Side-chain edits at the interface between a minibinder and a Nisaea hydrolase

A protein surface that mixes charged side chains, exposed backbone and small nonpolar patches poses a problem of compensation: a partner must cover the nonpolar groups while replacing the hydrogen bonds that buried polar groups once made with water. The site studied here, on an HAD-IA family hydrolase from Nisaea, was such a surface. The starting design, a 79-residue minibinder, met it with two helices and the loop between them.

Target sequence: MANGDPLRLVVFDMDGTLIDSQHHIIASMTRAFSANGLPAPDPAAVRAGVGLPLEAIFRSLLPGHGPALYGKLAEDYRDDHRSRLDRGERQEPLMPGAREVIERLDAAGYLIALATGKGTRGARHALEVHGLIDYFVTIQTADTAPGKPHPGMLLQAMDEAGVEASATIMVGDTVYDLETARNASVASVAVTWGYHERDALYSYGADALIDHFDDLDAAVERLLKNG

Starting binder sequence: MSKEERIEEIEEEIKEAKEEFQQEMEQLKRNAQRFKEKHPGLSDQFAKIMDRIMKRNEQRYEEEMEELMEELEEIKEEQ

A model of the two together, with the target as the first chain:
């Protein structure tokens, strides 16, 4: 089948969508703050900024400081993350249902891609450890494209996969993911178990909102049926 | 940092870039084979997509390698 029909693309965010990353993110932020003589940041404030470029997060956490400190914190955070990977530290767990939905989408003939604010090494490592890397046709990261909410990650994923925006879905857990999708003219599915609250996702205007990955297949099919 | 240390760093970057490229290409080949087996009716479309992705990965790798080799050459010619 599918002789002339275009393939369809589902693009996932990673942190807060596919993997439960909050403990590692908060720990790395805390160590970066400590290395610069600062008290541990409020975990809720850290969670609110996940998905943005690191310096934007630090600007929010430490208003009234300057770009030199924010840049140093970002460097220390990235170095901490690389250090943990080099030491082989335990990988963050998958969110419930994440493996199974990727397997079902692949079995249904979807192309699968990643659009993450994580760096390429960390993103690939996470997929490799969980045995999922072979499902992904393209991986867009902080190293490959402008950060969310710029549409660049989605535009590059679509261009590489040869798939139009009308055949593409963005799946993510933050308003930054939804804004990225809007900026790329791509339909979005918001997941409620990640970093941003249901009310924020709903108010922003996701095209679908789901509480479990068991509901993703139907949401994707519905949204792409009309496009 | 000494000239020798700078050369060693770039040589390590070259080695890492080669290893990463090889791993990426092997992963894409496994994905293509797996998809072809699972979706024979989509295999021609998918093969074209994967060929395009692999060619773009090759271009990025060639550009990265050219930059690293140029940098290495410049350091070796210092003095």
């Amino acid at each position: 089948m599918a002789n002339g029909d275009p393939l369809r693309l589902v693009v996932f965010d990673m942190d807060g969508t596919l993997i439960d990353s909050q403990h590692h993110i908060i720990a790395s932020m805390t160590r970066a703050f400590s290395a610069n003589g600062l008290p541990a940041p409020d975990p809720a404030a850290v969670r609110a900024g996940v998905g943005l470029p690191l310096e934007a997060i630090f600007r929010s956490l430490l208003p009234g400081h300057g770009p030199a400190l924010y840049g140093k914190l970002a460097e220390d955070y990235r170095d901490d993350h690389r250090s943990r990977l080099d030491r082989g530290e335990r990988q963050e767990p998958l969110m419930p249902g994440a493996r199974e939905v990727i397997e079902r989408l692949d079995a249904a003939g979807y192309l699968i891609a990643l659009a993450t604010g994580k760096g390429t090494r960390g993103a690939r490592h996470a997929l490799e450890v969980h045995g999922l890397i072979d499902y992904f046709v393209t991986i867009q990261t902080a190293d490959t494209a402008p950060g969310k909410p710029h549409p660049g990650m989605l535009l590059q994923a679509m261009d590489e996969a040869g798939v139009e925006a009308s055949a593409t879905i963005m799946v993510g857990d933050t308003v930054y993911d939804l804004e990225t999708a809007r900026n790329a003219s791509v339909a979005s599915v918001a997941v409620t178990w990640g970093y941003h609250e249901r009310d924020a996702l709903y108010s922003y205007g996701a095209d679908a909102l789901i509480d479990h990955f068991d509901d993703l297949d139907a949401a994707v099919e519905r949204l792409l049926k009309n496009g | 940092m000494s000239k020798e240390e700078r050369i060693e760093e770039i040589e390590e970057e070259i080695k890492e870039a080669k290893e990463e490229f090889q791993q990426e290409m092997e992963q894409l080949k496994r994905n293509a084979q797996r998809f072809k087996e699972k979706h024979p009716g989509l295999s021609d479309q998918f093969a074209k997509i994967m060929d395009r992705i692999m060619k773009r990965n090759e271009q990025r790798y060639e550009e990265e390698m050219e930059e690293l080799m140029e940098e290495l050459e410049e350091i070796k010619e210092e003095q």

All structures and binding outcomes were estimated by computation, and none was measured. Each step applied edits to the binder and was compared with the best design so far, from which it was made.

1. The predicted binding verdict on L42P+I49V+R52L was a large decline. Binder Leu42 had rested on target Ala2 and Leu7, and binder Ile49 on target Leu7 and Ala161, while binder Arg52 only grazed the surface. The variant could not be placed reliably, so its contacts were unknown. Proline may have distorted the loop, but the edits were not separated.

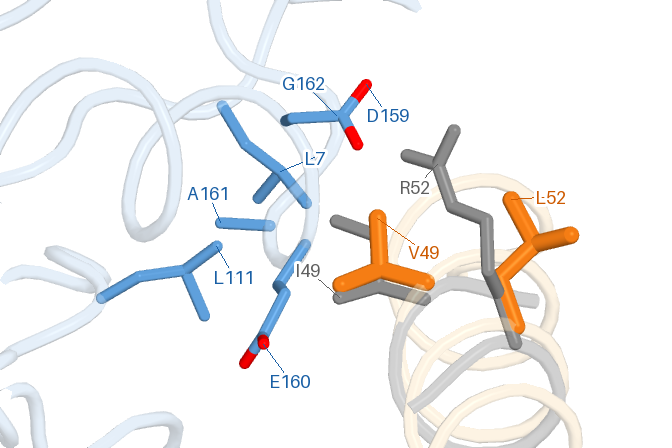
I49V and R52L beside target Leu7 and Asp159 to Gly162, with old side chains gray, new ones orange and target residues blue. The close-ups each come from a single predicted structure, whose polar contacts are dashed; the text follows the consensus of the predictions, so the two can differ.

2. When L42E+I49E was made, predicted binding fell steeply. Again no dependable bound arrangement emerged. Both original side chains had lain against target Leu7, and a carboxylate in such nonpolar surroundings would probably shed water with little in return.

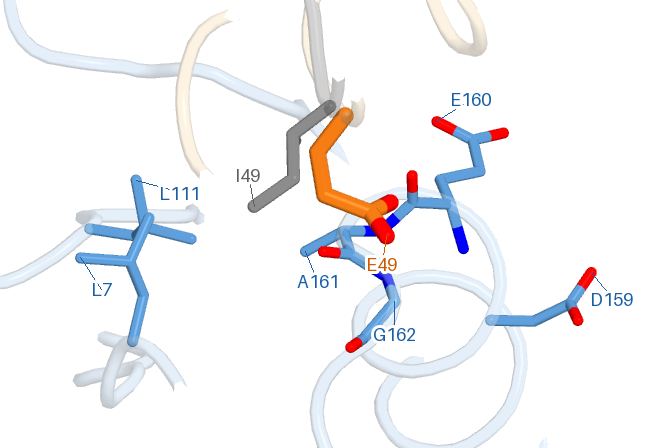
I49E, with the variant laid onto the earlier pose, near target Leu7, Glu160 and Ala161.

3. The L42T+Q45L variant was predicted to bind less strongly than the starting design. Binder Thr42 touched target Met1 in place of Ala2 and Leu7. Binder Leu45 still met target Leu7 but lacked the amide that had bonded to the target's Asp5 backbone. Binder His39 also lost contacts, suggesting a generally looser loop.

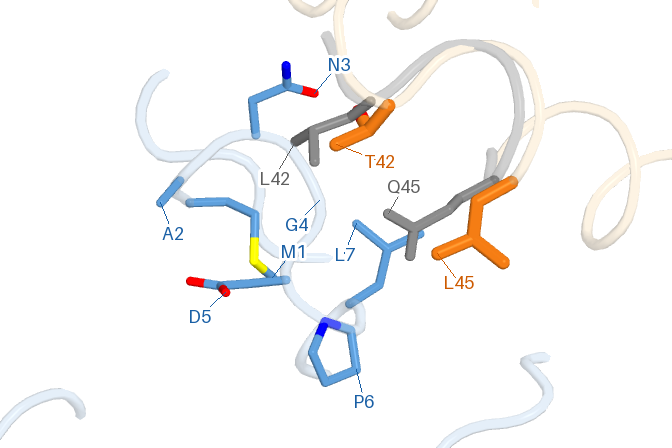
L42T and Q45L beside the target segment from Met1 to Leu7.

4. For L42Y+M50N, the computed verdict was steady binding, and the starting design was retained. Binder Tyr42 lay against target Met1, Asp5 and Leu7 and formed hydrogen bonds to the target backbone at Ala2 and Asp5. Binder Asn50, however, gave up methionine's contact with target Val137. A gain and a loss may have cancelled.

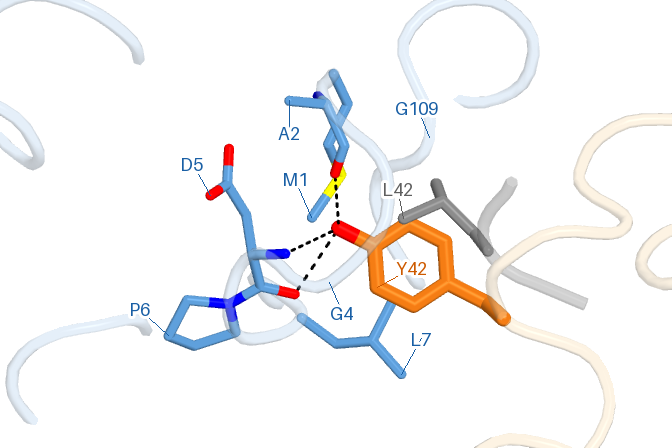
L42Y among target Met1, Ala2, Asp5 and Leu7.

5. With N31T+H39F+L42Y, predicted binding went up, and all three edits were carried forward. Binder Tyr42 spread along the target's amino terminus, bonding to its backbone at Ala2, Gly4 and Asp5. Binder Phe39 surrendered histidine's backbone hydrogen bonds but covered target Met1 and Gly109, while binder Thr31 preserved the contacts with target Asp134. Elsewhere, binder Glu16 gained a salt bridge to target Arg121. The aromatic pair plausibly gave the target's terminus a surface to settle on, although no single edit could be credited.

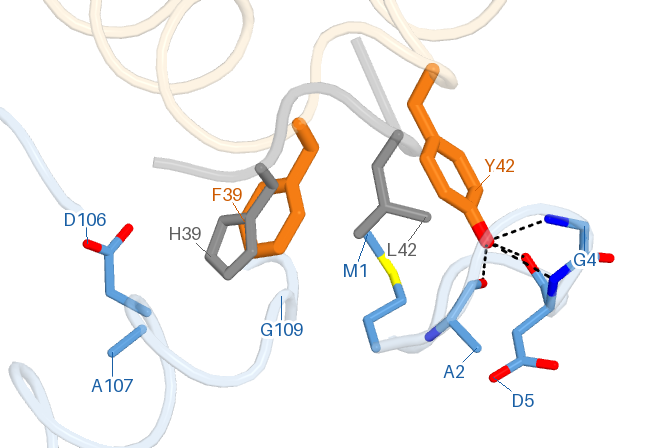
H39F and L42Y near target Met1, Ala2, Gly4, Asp5 and Gly109.

6. In the prediction, Q27I+F39Y bound far less strongly than the best design so far. Binder Gln27 had formed hydrogen bonds with target Arg124 and the target backbone at Ile133 and Phe136; isoleucine kept only the nonpolar contact with target Ile133. Binder Tyr39 added bonds to the target backbone at Asp106, Ala107 and Gly109. Loss of the glutamine amide seemed the more obvious cost, but either edit could have contributed.

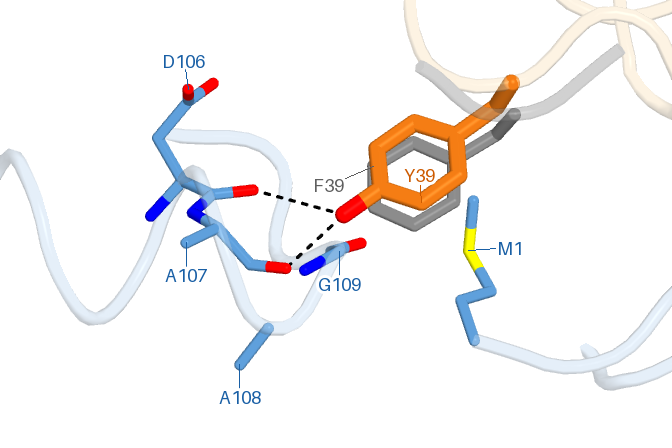
F39Y beside target Met1 and Asp106 to Gly109.

7. The modelled verdict on F35A+K38N was much poorer binding. Cutting binder Phe35 back to alanine removed its contact with target Leu111, probably leaving a nonpolar gap. Binder Asn38 offered target Asp106 a neutral hydrogen bond where lysine had formed a salt bridge, and binder Phe39 lost touch with target Met1.

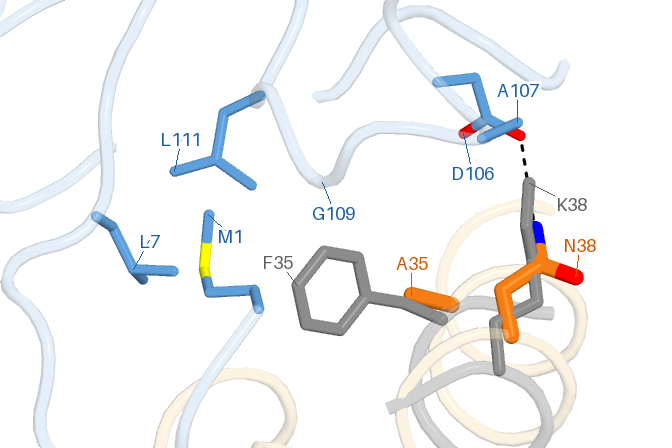
F35A and K38N near target Leu7, Asp106 and Leu111.

8. Once E16Q+F39Y+N57T was introduced, expected binding went down. Binder Gln16 reduced the salt bridge with target Arg121 to a hydrogen bond, and binder position 57 had no stable contact before or after. Binder Tyr39 again bonded to the target backbone. As in step 6, these extra bonds did not secure a better variant, perhaps because burying a hydroxyl carried its own cost.

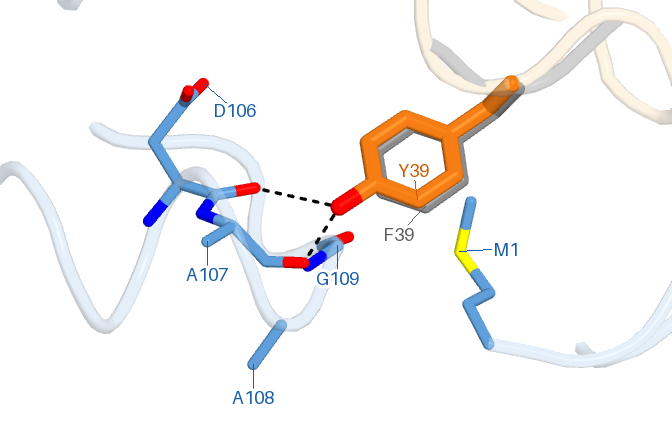
F39Y with target Met1, Asp106, Ala107 and Gly109.

9. The L28W+I53M+R56A variant was computed to bind much more weakly than the best design so far. Binder Trp28 reached target Val137, which leucine had only brushed, and binder Met53 shifted from target Val137 to Thr138 while staying on Glu160. Binder Ala56 lost arginine's salt bridge to target Asp159. Binder Gln27 and Phe46 also lost contacts, so crowding by the larger side chains may have compounded the loss of charge.

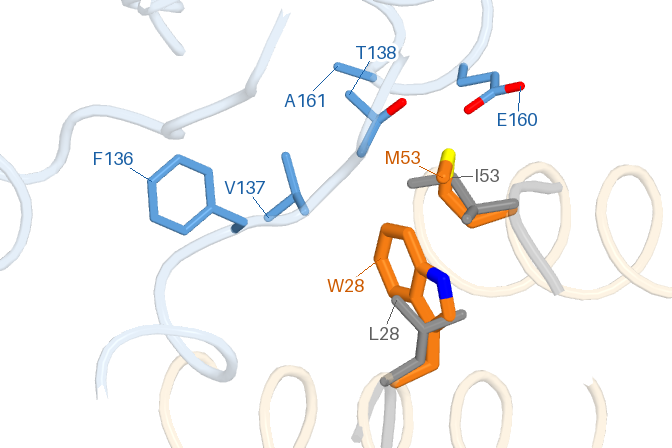
L28W and I53M around target Val137, Thr138 and Glu160.

10. For A32F+I53V, the predicted verdict was improved binding, and both edits were carried forward. Binder Ala32 had made no lasting contact, whereas phenylalanine reached target Val137. The smaller binder Val53 withdrew from that residue but remained on target Glu160, and binder Phe46 moved from target Leu111 and Val137 to Leu7. The edits may have been complementary, with valine making room for the ring, but neither was tested alone.

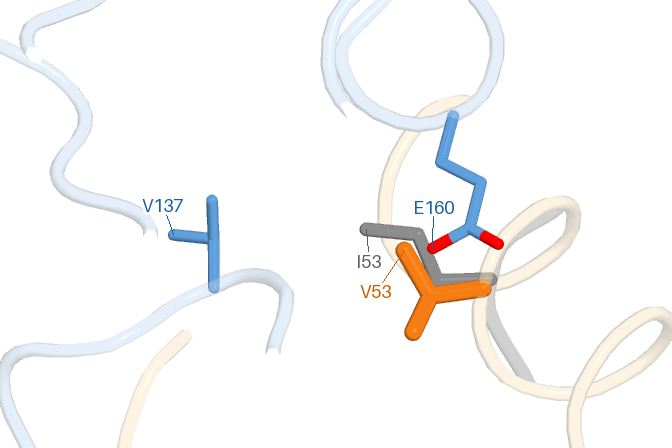
I53V beside target Val137 and Glu160.

11. When E20D+K38Q was made, computed binding stayed about level, and the edits were not kept. Binder Asp20, although shorter than glutamate, maintained the salt bridge to target Arg121. Binder Gln38 kept a hydrogen bond to the backbone of target Asp106 but lost the salt bridge, which appeared dispensable, possibly because binder Arg34 paired with the same carboxylate.

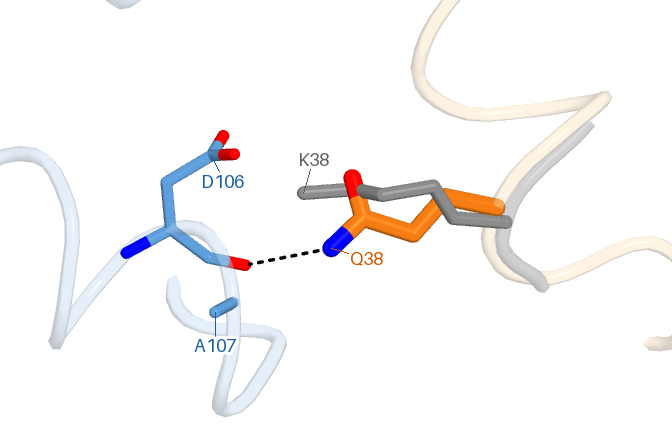
K38Q beside target Asp106 and Ala107.

12. The E20D+G41N variant was expected to bind about as strongly as the best design so far, which it did not replace. Binder Asp20 again paired with target Arg121. Binder Asn41 touched and formed a hydrogen bond with target Asn3, which glycine had scarcely reached. That bond may have been worth little more than the bonds to water it displaced.

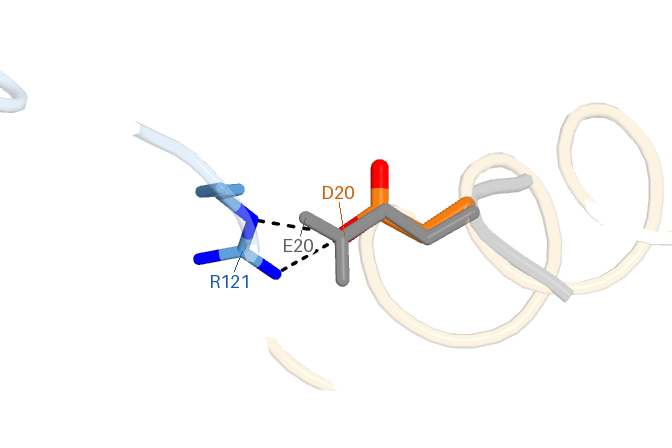
E20D beside target Arg121.

13. The computed verdict on K38Q+G41N+R60E was weaker binding. Binder Gln38 lost lysine's bonds to target Asp106, and binder Asn41 engaged target Asn3 as binder Tyr42 released it. Binder Arg60 had leaned on target Thr144, whereas glutamate hardly reached it. This charge reversal also put a carboxylate on the helix facing target Asp159 and Glu160, where repulsion was plausible.

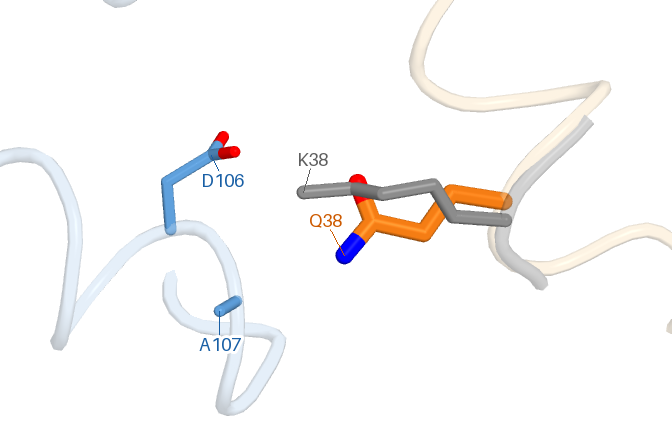
K38Q with target Asp106 and Ala107.

14. With only K38Q+G41N, predicted binding held roughly constant, and the best design so far stood. The contacts of binder Gln38, Asn41 and Tyr42 changed much as in step 13. Because the two variants differed only by R60E, the comparison pointed to that edit as the source of the earlier decline.

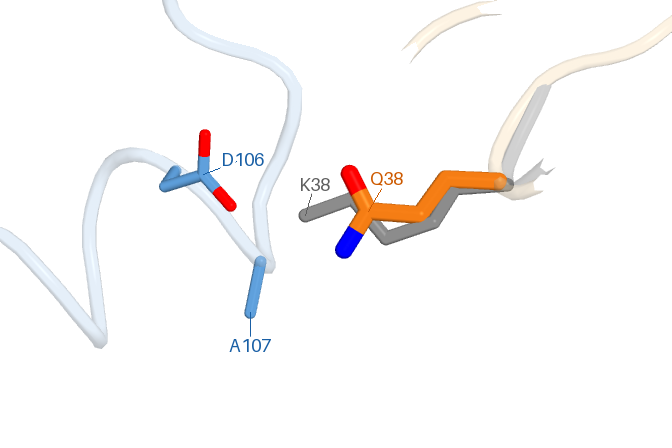
K38Q near target Asp106 and Ala107.

15. The E9K+E20D+K38Q variant was modelled as binding about as well as the best design so far and was not adopted. Binder position 9 made no stable target contact with either charge. Binder Asp20 preserved the pairing with target Arg121, while binder Gln38 only skimmed target Asp106 and Ala107, again suggesting that the lysine contributed little.

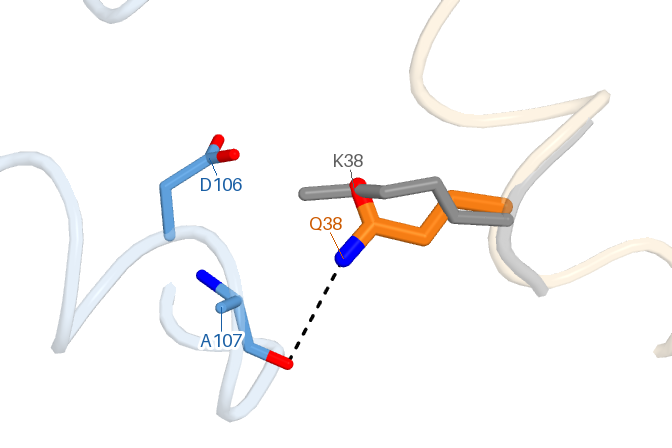
K38Q alongside target Asp106 and Ala107.

16. For E16Q+I49Y, the predicted verdict was a large loss of binding. Binder Gln16 again exchanged a salt bridge to target Arg121 for a hydrogen bond. Binder Tyr49 left isoleucine's place on target Ala161 for target Val137 and Glu160, bonding to the valine's backbone, while binder Tyr42 lost its hold on target Met1 and Ala2. The bulky ring may have shifted the binder, although E16Q, present in both this variant and that of step 8, could have shared the blame.

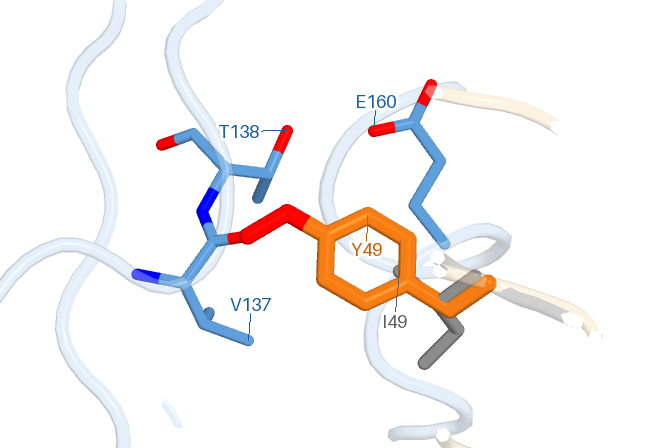
I49Y, with the old binder laid onto the new pose, near target Val137, Thr138 and Glu160.

17. When E9K+E20D was made, expected binding was essentially unchanged, and the edits were set aside. Binder Lys9, like the glutamate before it, found no stable partner on the target, and binder Asp20 kept the salt bridge to target Arg121. A new contact between binder Thr31 and target Val137 brought no evident benefit.

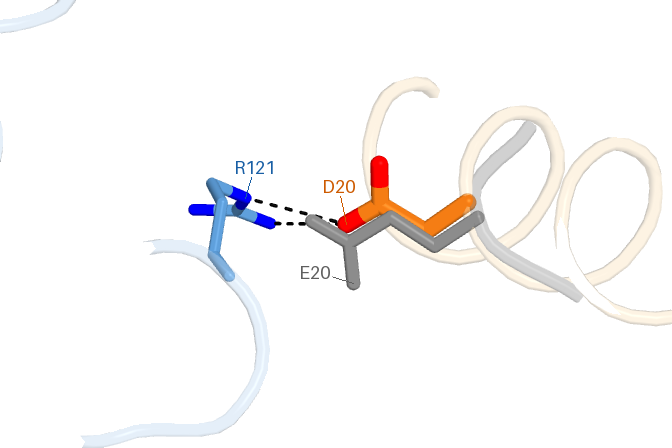
E20D with target Arg121.

The best design overall came from step 10. It carried N31T+A32F+H39F+L42Y+I53V, had a confidently modelled interface and was predicted to bind more strongly than the starting design.

Final binder sequence: MSKEERIEEIEEEIKEAKEEFQQEMEQLKRTFQRFKEKFPGYSDQFAKIMDRVMKRNEQRYEEEMEELMEELEEIKEEQ

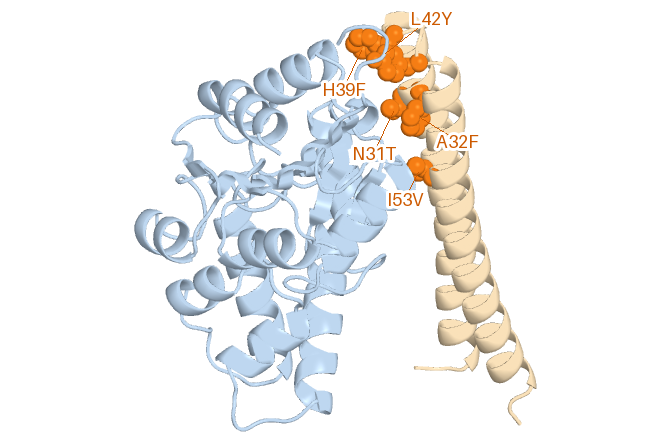
The whole final complex, with the target pale blue, the binder pale orange and side chains that differ from the start as orange spheres.

Taken together, the predictions favored an aromatic center flanked by polar contacts, although grouped edits left most individual contributions uncertain. In the binder's loop, Phe39 and Tyr42 covered the target's amino terminus, with the tyrosine also bonding to its backbone. Binder Phe32, Phe35 and Phe46 met target Val137, Leu111 and Leu7, respectively, and compact aliphatic side chains suited binder positions 49 and 53. Around this center, the favored design kept an amide at binder position 27 for the exposed target backbone, acids at 16 and 20 for target Arg121, and arginines at 30, 34, 56 and 60 along the target's acidic regions. Either acid served at binder position 20, while lysine at 9, glutamine at 38 and asparagine at 41 were tolerated without predicted gain.

The predictions disfavored variants that placed proline or threonine at binder position 42, carboxylates at 42 and 49, or an acid at 60. They also disfavored combinations that removed binder Gln27, Phe35 or the charge of Glu16, put tyrosine at 39, or added bulk at 28, 49 or 53. An extra hydrogen bond was, by itself, a poor guide to stronger predicted binding.